A lone tryptophan sits in a loop at one edge of the binding site on this GYD domain-containing protein. Beside it lie largely nonpolar strands, bordered by a helix and by loops bearing polar and charged side chains.

Target sequence: MSVYCVTFTIANKIIGNKTYDERRQRLIDNVREDGLGYWDRTTSFFLVESGLDTNSFAKRAFAVLGSEDVAVVFDPSDMSAASFGDVKDFDVLKSFLSPLTRYKAS

Starting minibinder, 87 residues: NSSAGSLTEEEQEEELAKLMKLAEEKMKEYGNDLNWSSFLDVLEEVIDAFFKKFANVDDGNADFLQMLLVISMFKMFQKMQAKIAAQ

The binder's second helix covers target Trp39 and Phe45, while its third runs across the strands and reaches target Val92 and Phe96. Every change below is made in the binder. All structures and outcomes come from computation, and none has been measured in an experiment.

## Trial 1: Leu40 and Phe64

Changing Leu40 to Ile and Phe64 to Asn yields a binder predicted to grip the target about as firmly as the running best, here the starting design. In the second helix, Ile40 still rests on target Trp39. In the third, Asn64 stays against target Lys88 and hydrogen-bonds to Asp89, where the ring had packed. Other contacts come and go, including a lost salt bridge to target Arg41, so the effects may offset one another. Neither change is kept.

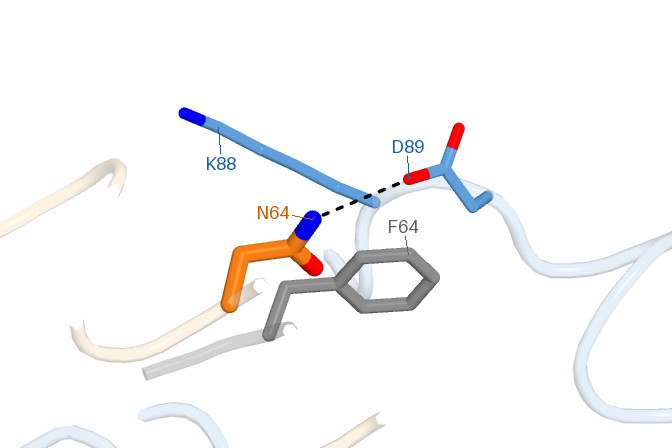
Phe64 to Asn beside target Lys88 and Asp89, with the old side chain in gray, the new in orange and target residues in blue. Throughout, dashed lines are the polar contacts of just the one model drawn; the text follows the consensus of the predictions, so the two can differ.

## Trial 2: Gln78

Relative to the running best, Gln78 to Lys makes the predicted interaction neither stronger nor weaker. Late in the third helix, glutamine hydrogen-bonds to the backbone of target Pro76 and Ser77. Lysine keeps only the Ser77 bond but also packs against that residue, apparently an even trade. Gln78 stays.

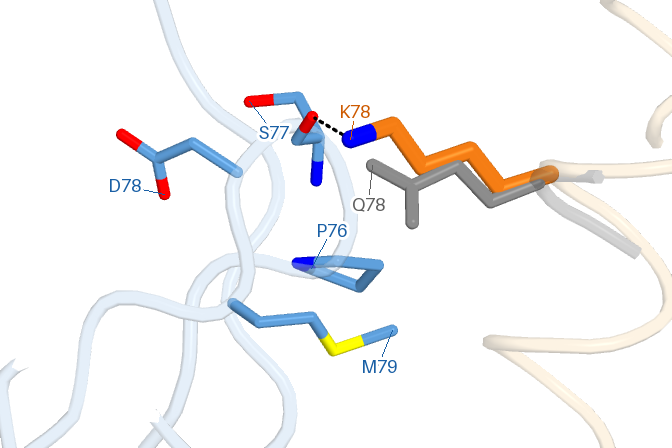
Gln78 to Lys near target Pro76, Ser77 and Met79.

## Trial 3: Phe51 and Gln66

Engineered into the running best, Phe51 to Glu and Gln66 to Leu roughly preserve predicted binding. Phe51, in the second helix, only grazes target Thr43 and Ser44, whereas glutamate hydrogen-bonds to both. In the third helix, Leu66 gives up glutamine's hydrogen bond to target Ser44. A gain may cancel a loss, and the pair is set aside.

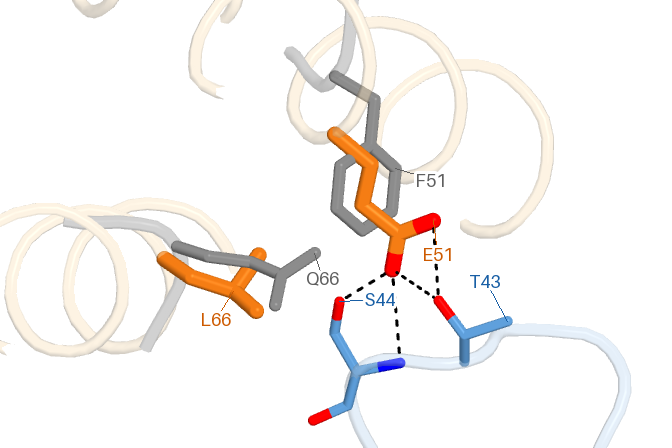
Phe51 to Glu and Gln66 to Leu beside target Thr43 and Ser44.

## Trial 4: Phe74

For predicted binding, changing the binder's Phe74 to Tyr is severely detrimental. This third-helix ring nestles among target Cys5, Leu47, Phe74 and Pro76. An added hydroxyl may be costly to bury in such nonpolar surroundings, but the variant cannot be placed reliably on the target, so its contacts are unknown. Phenylalanine stays.

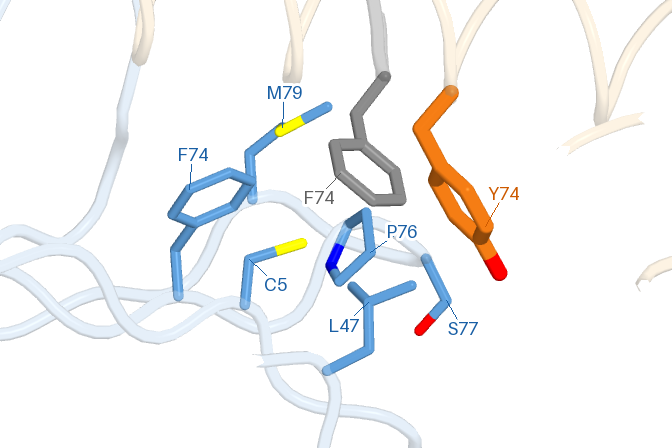
Binder Phe74 to Tyr among target Cys5, Leu47, Phe74 and Pro76.

## Trial 5: Asn61

Asn61 to Asp yields a binder expected to hold the target about as firmly as the running best. Near the start of the third helix, a hydrogen bond to target Lys88 becomes a salt bridge. The charge pair may only repay the cost of shedding water, and the change is dropped.

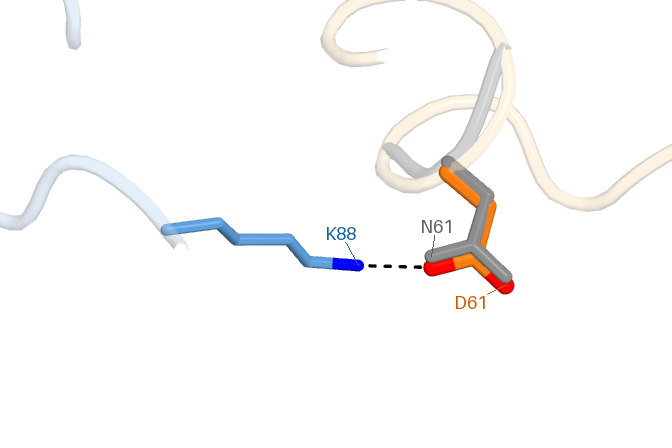
Asn61 to Asp beside target Lys88.

## Trial 6: Asn61 and Val70

Relative to the running best, changing binder Asn61 to Thr and Val70 to Ile leaves the computed interaction about as strong. Threonine maintains the hydrogen bond to target Lys88, and isoleucine, midway along the third helix, lies on target Phe45 as valine did. Each seems to do its predecessor's job, and neither is adopted.

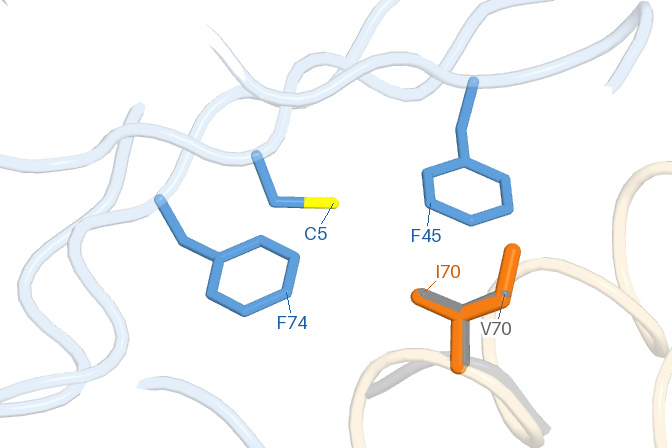
Binder Val70 to Ile near target Cys5, Phe45 and Phe74.

## Trial 7: Leu40

Introduced into the running best, Leu40 to Tyr loosens predicted binding. Tyrosine retains leucine's contact with target Trp39 and reaches target Leu47, but binder Gln78 loses its hydrogen bond to the backbone of target Pro76. The larger ring may disturb how the binder sits, so the extra contact need not help. Leu40 remains.

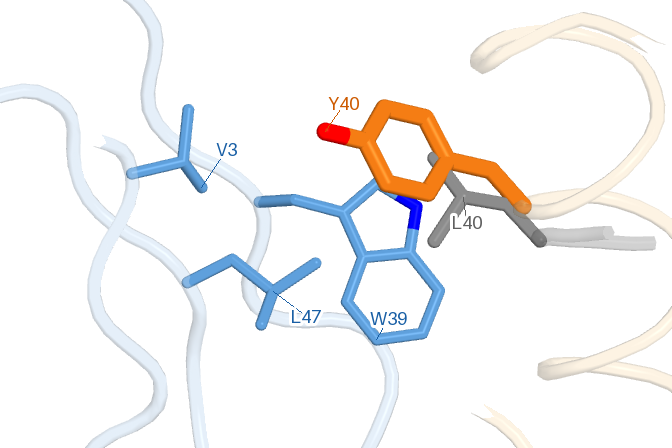
Leu40 to Tyr near target Val3, Trp39 and Leu47.

## Trial 8: Leu40

For modelled binding, Leu40 to His is detrimental. Histidine still meets target Trp39, but the hydrogen bond from binder Lys75 to the backbone of target Phe96 disappears. With isoleucine tolerated in a pair and both rings disfavored, this position appears to suit an aliphatic side chain. Leucine is retained.

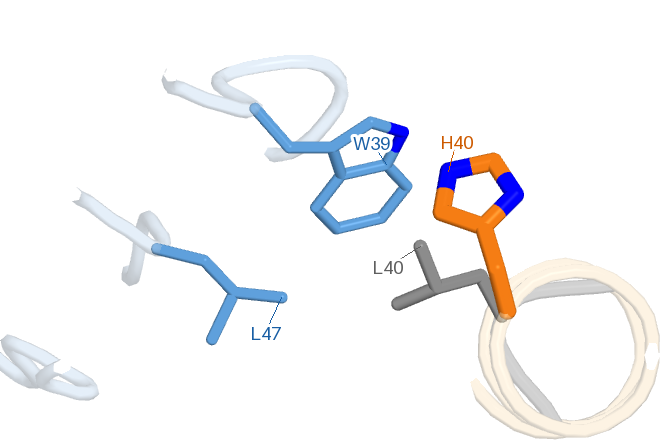
Leu40 to His beside target Trp39 and Leu47.

## Trial 9: Asp63

Asp63 to Val yields a binder predicted to grip the target more firmly than the running best. Early in the third helix, aspartate touches and hydrogen-bonds to target Thr9, whereas valine settles against target Phe8, Val70 and Val72. The binder shifts, gaining contacts through its second helix and losing some late in its third. Replacing a charge beside nonpolar strand residues plausibly explains the gain. Val63 is carried forward.

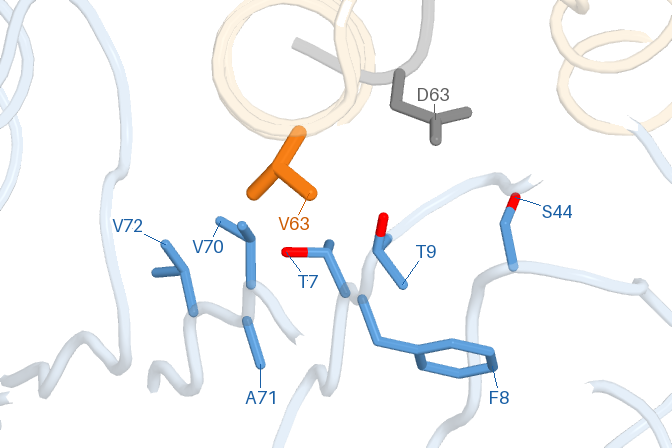
Asp63 to Val among target Phe8, Thr9, Val70 and Val72.

## Trial 10: Phe64

Relative to the new running best, Phe64 to Gln makes the predicted interaction weaker. The ring now spans target Lys88, Asp89, Val92 and Leu93. Glutamine keeps only Lys88, bonding to its backbone, and the binder shifts again. Asparagine was tolerated here in an earlier pair, so nonpolar contact with the target helix may matter more with Val63 present. Phe64 stays.

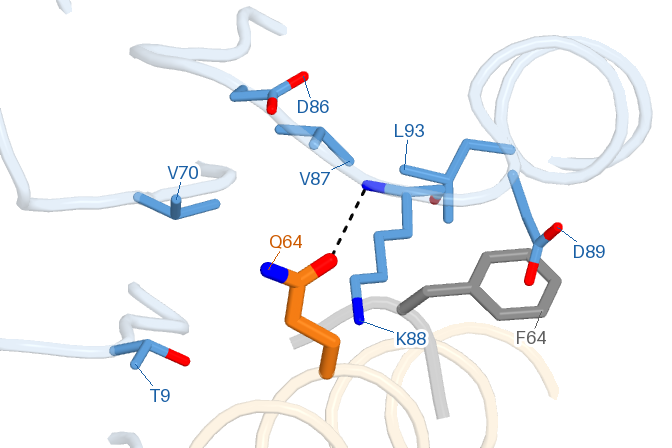
Phe64 to Gln near target Lys88, Asp89 and Leu93.

## Trial 11: Val63

Built into the running best, Val63 to Tyr roughly preserves computed binding. Tyrosine trades valine's packing against target Val70 and Val72 for a place along target Thr7, Phe8 and Thr9, with hydrogen bonds to Thr7 and the Val72 backbone. The site seems able to accommodate a large uncharged residue, though valine is retained.

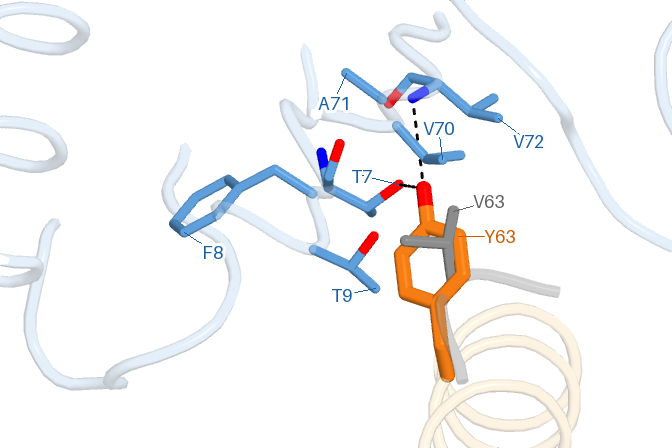
Val63 to Tyr beside target Thr7, Phe8, Thr9 and Val72.

## Trial 12: Gln66

For predicted binding, Gln66 to His is neutral. Glutamine's hydrogen bonds to the side chain and backbone of target Ser44 give way to a ring resting on target Thr7. Those bonds appear replaceable, and the running best is unchanged.

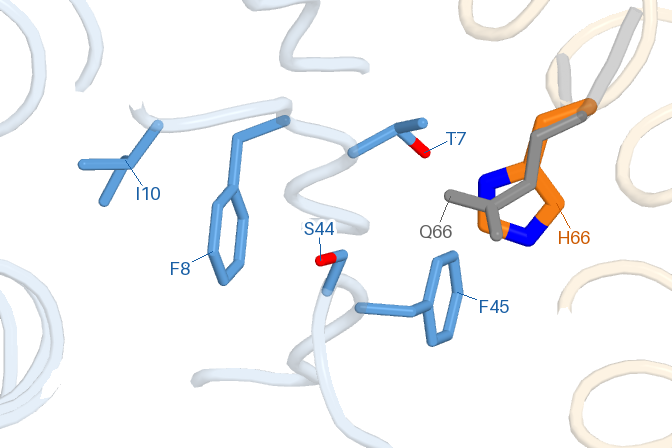
Gln66 to His near target Thr7, Ser44 and Phe45.

## Trial 13: Met67

Met67 to Thr yields a binder expected to grip the target far more firmly than the running best. From the third helix, methionine stretches across target Thr7, Val72, Phe74, Leu93 and Leu97. Threonine keeps contact with target Phe74 and Leu93 and hydrogen-bonds to target Thr7. A compact, less flexible side chain may fit this partly polar spot better, although the contacts alone hardly explain so large a gain. Thr67 is carried forward.

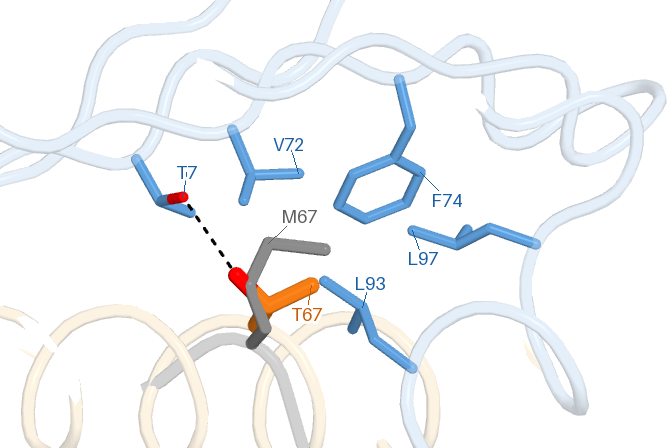
Met67 to Thr among target Thr7, Val72, Phe74 and Leu93.

## Trial 14: Glu44

Relative to the running best, Glu44 to Gln makes the modelled interaction neither stronger nor weaker. This second-helix position still lies against target Trp39, Arg41 and Thr42, and its salt bridge to Arg41 becomes a hydrogen bond. The charge seems dispensable when a polar contact survives. Glu44 remains.

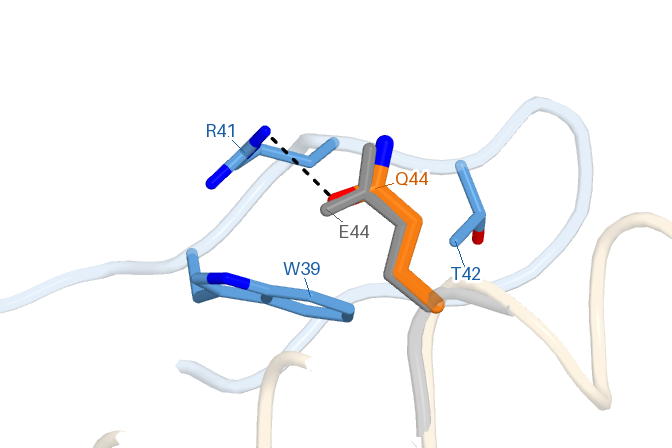
Glu44 to Gln beside target Trp39, Arg41 and Thr42.

## Trial 15: Phe64

Engineered into the running best, Phe64 to Leu essentially preserves predicted binding. Leucine loses the ring's contacts with target Lys88 and Val92 but keeps Asp89 and Leu93. Set beside the glutamine result, this suggests that nonpolar character matters more than aromaticity. The change is not kept.

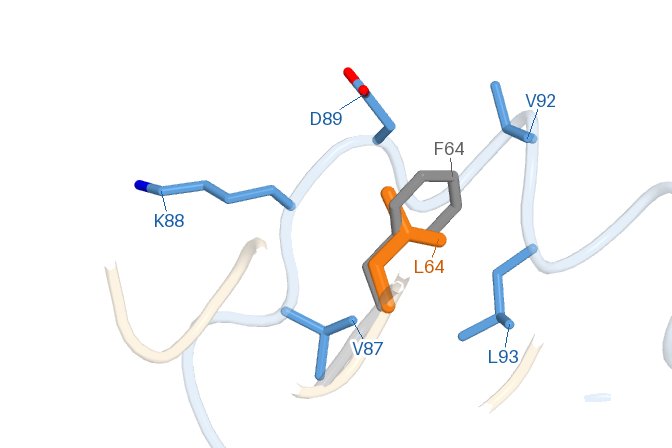
Phe64 to Leu near target Lys88, Asp89, Val92 and Leu93.

## Trial 16: Val63 and Phe64

For computed binding, Val63 to Lys together with Phe64 to Ile is strongly detrimental. Lysine touches target Thr7 and Val70 and bonds to the Phe8 backbone, but gives up much of valine's packing. Isoleucine holds target Val92 and Leu93 while losing Lys88 and Asp89, and binder Gln66 and Thr67 each lose a hydrogen bond. A charge against the nonpolar strands is a plausible cause, but the two changes cannot be separated. Both are discarded.

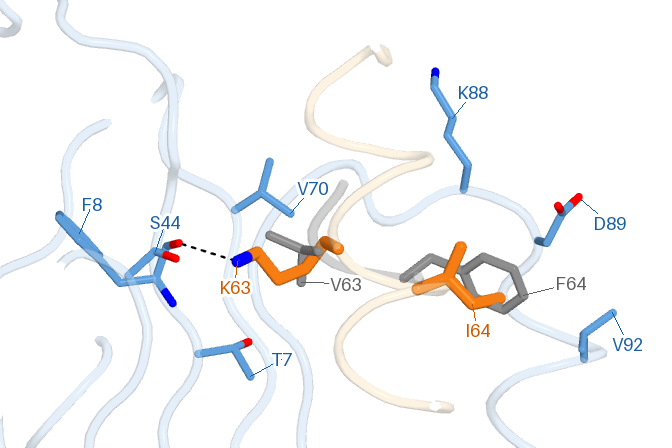
Val63 to Lys and Phe64 to Ile near target Thr7, Phe8, Val70, Lys88 and Val92.

## Trial 17: Phe51 and Asn61

Phe51 to Glu with Asn61 to Lys yields a binder predicted to hold the target more firmly than the running best. Where phenylalanine simply lay against target Thr43 and Ser44, glutamate adds hydrogen bonds to their backbone and the serine hydroxyl. Lys61 keeps asparagine's contact with target Lys88 and adds a salt bridge to target Asp89. These gains apparently outweigh hydrogen bonds lost by binder Gln66 and Thr67, though neither change can be credited alone. Both are carried forward.

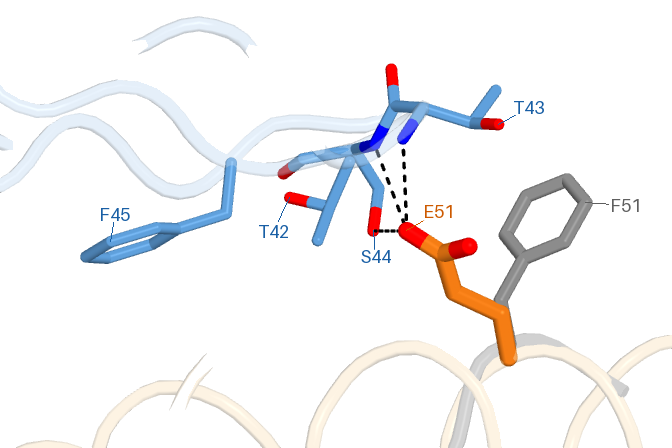
Phe51 to Glu beside target Thr42, Thr43, Ser44 and Phe45.

## Trial 18: Asp59

Relative to the running best, Asp59 to Pro leaves the predicted interaction about as strong. Both residues rest on target Thr9, and proline is probably tolerated because it falls at the start of the third helix, where its missing amide hydrogen matters little. Asp59 stays.

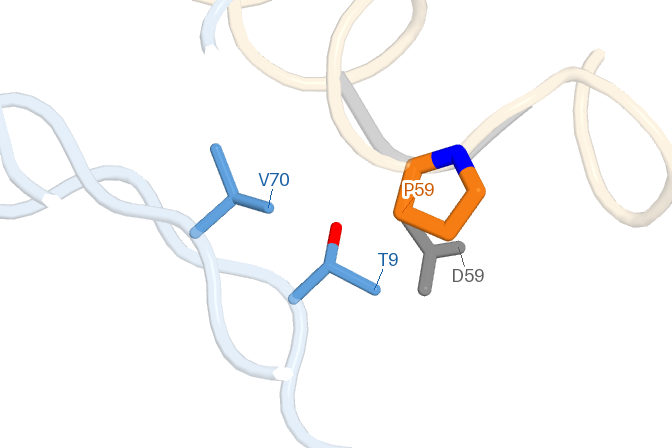
Asp59 to Pro near target Thr9 and Val70.

## The overall best design

The best design combines Phe51 to Glu, Asn61 to Lys, Asp63 to Val and Met67 to Thr. It is predicted to bind far better than the start, with a confidently modelled interface.

Final sequence: NSSAGSLTEEEQEEELAKLMKLAEEKMKEYGNDLNWSSFLDVLEEVIDAFEKKFANVDDGKAVFLQTLLVISMFKMFQKMQAKIAAQ

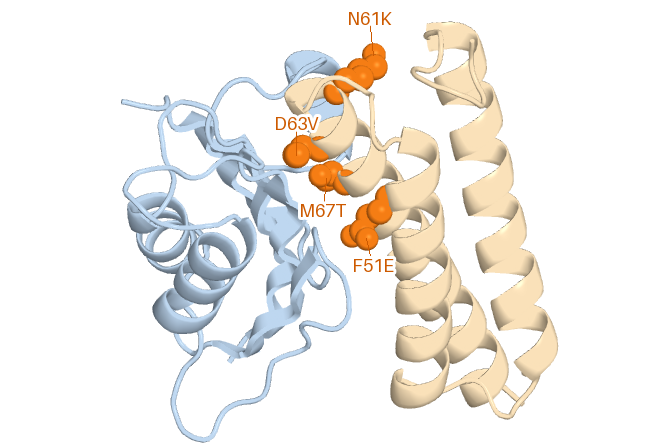
The whole final complex, with the target in pale blue, the binder in pale orange and side chains that differ from the start as orange spheres.

## What this target wants from a binder

The predictions favor uncharged side chains where the third helix crosses the target's strands: valine or tyrosine at binder position 63, compact threonine at 67 and phenylalanine at 74. Binder Thr67 lacks its hydrogen bond to target Thr7 in the final design, so its fit may matter more than that bond. In this arrangement, binder position 64 favors phenylalanine or leucine against target Leu93. On the second helix, aliphatic Leu40, Leu43 and Ile47 cover target Trp39 and Phe45.

Polar partners suit the target's loops. Binder Glu51 and Lys61 are favored as a pair, the first facing target Thr43 and Ser44 and the second target Asp89, while binder positions 44, 59, 66 and 78 tolerate the alternatives tried. The predictions argue against tyrosine or histidine at binder position 40, glutamine at 64 and, most strongly, tyrosine at 74 or the combination of Lys63 and Ile64.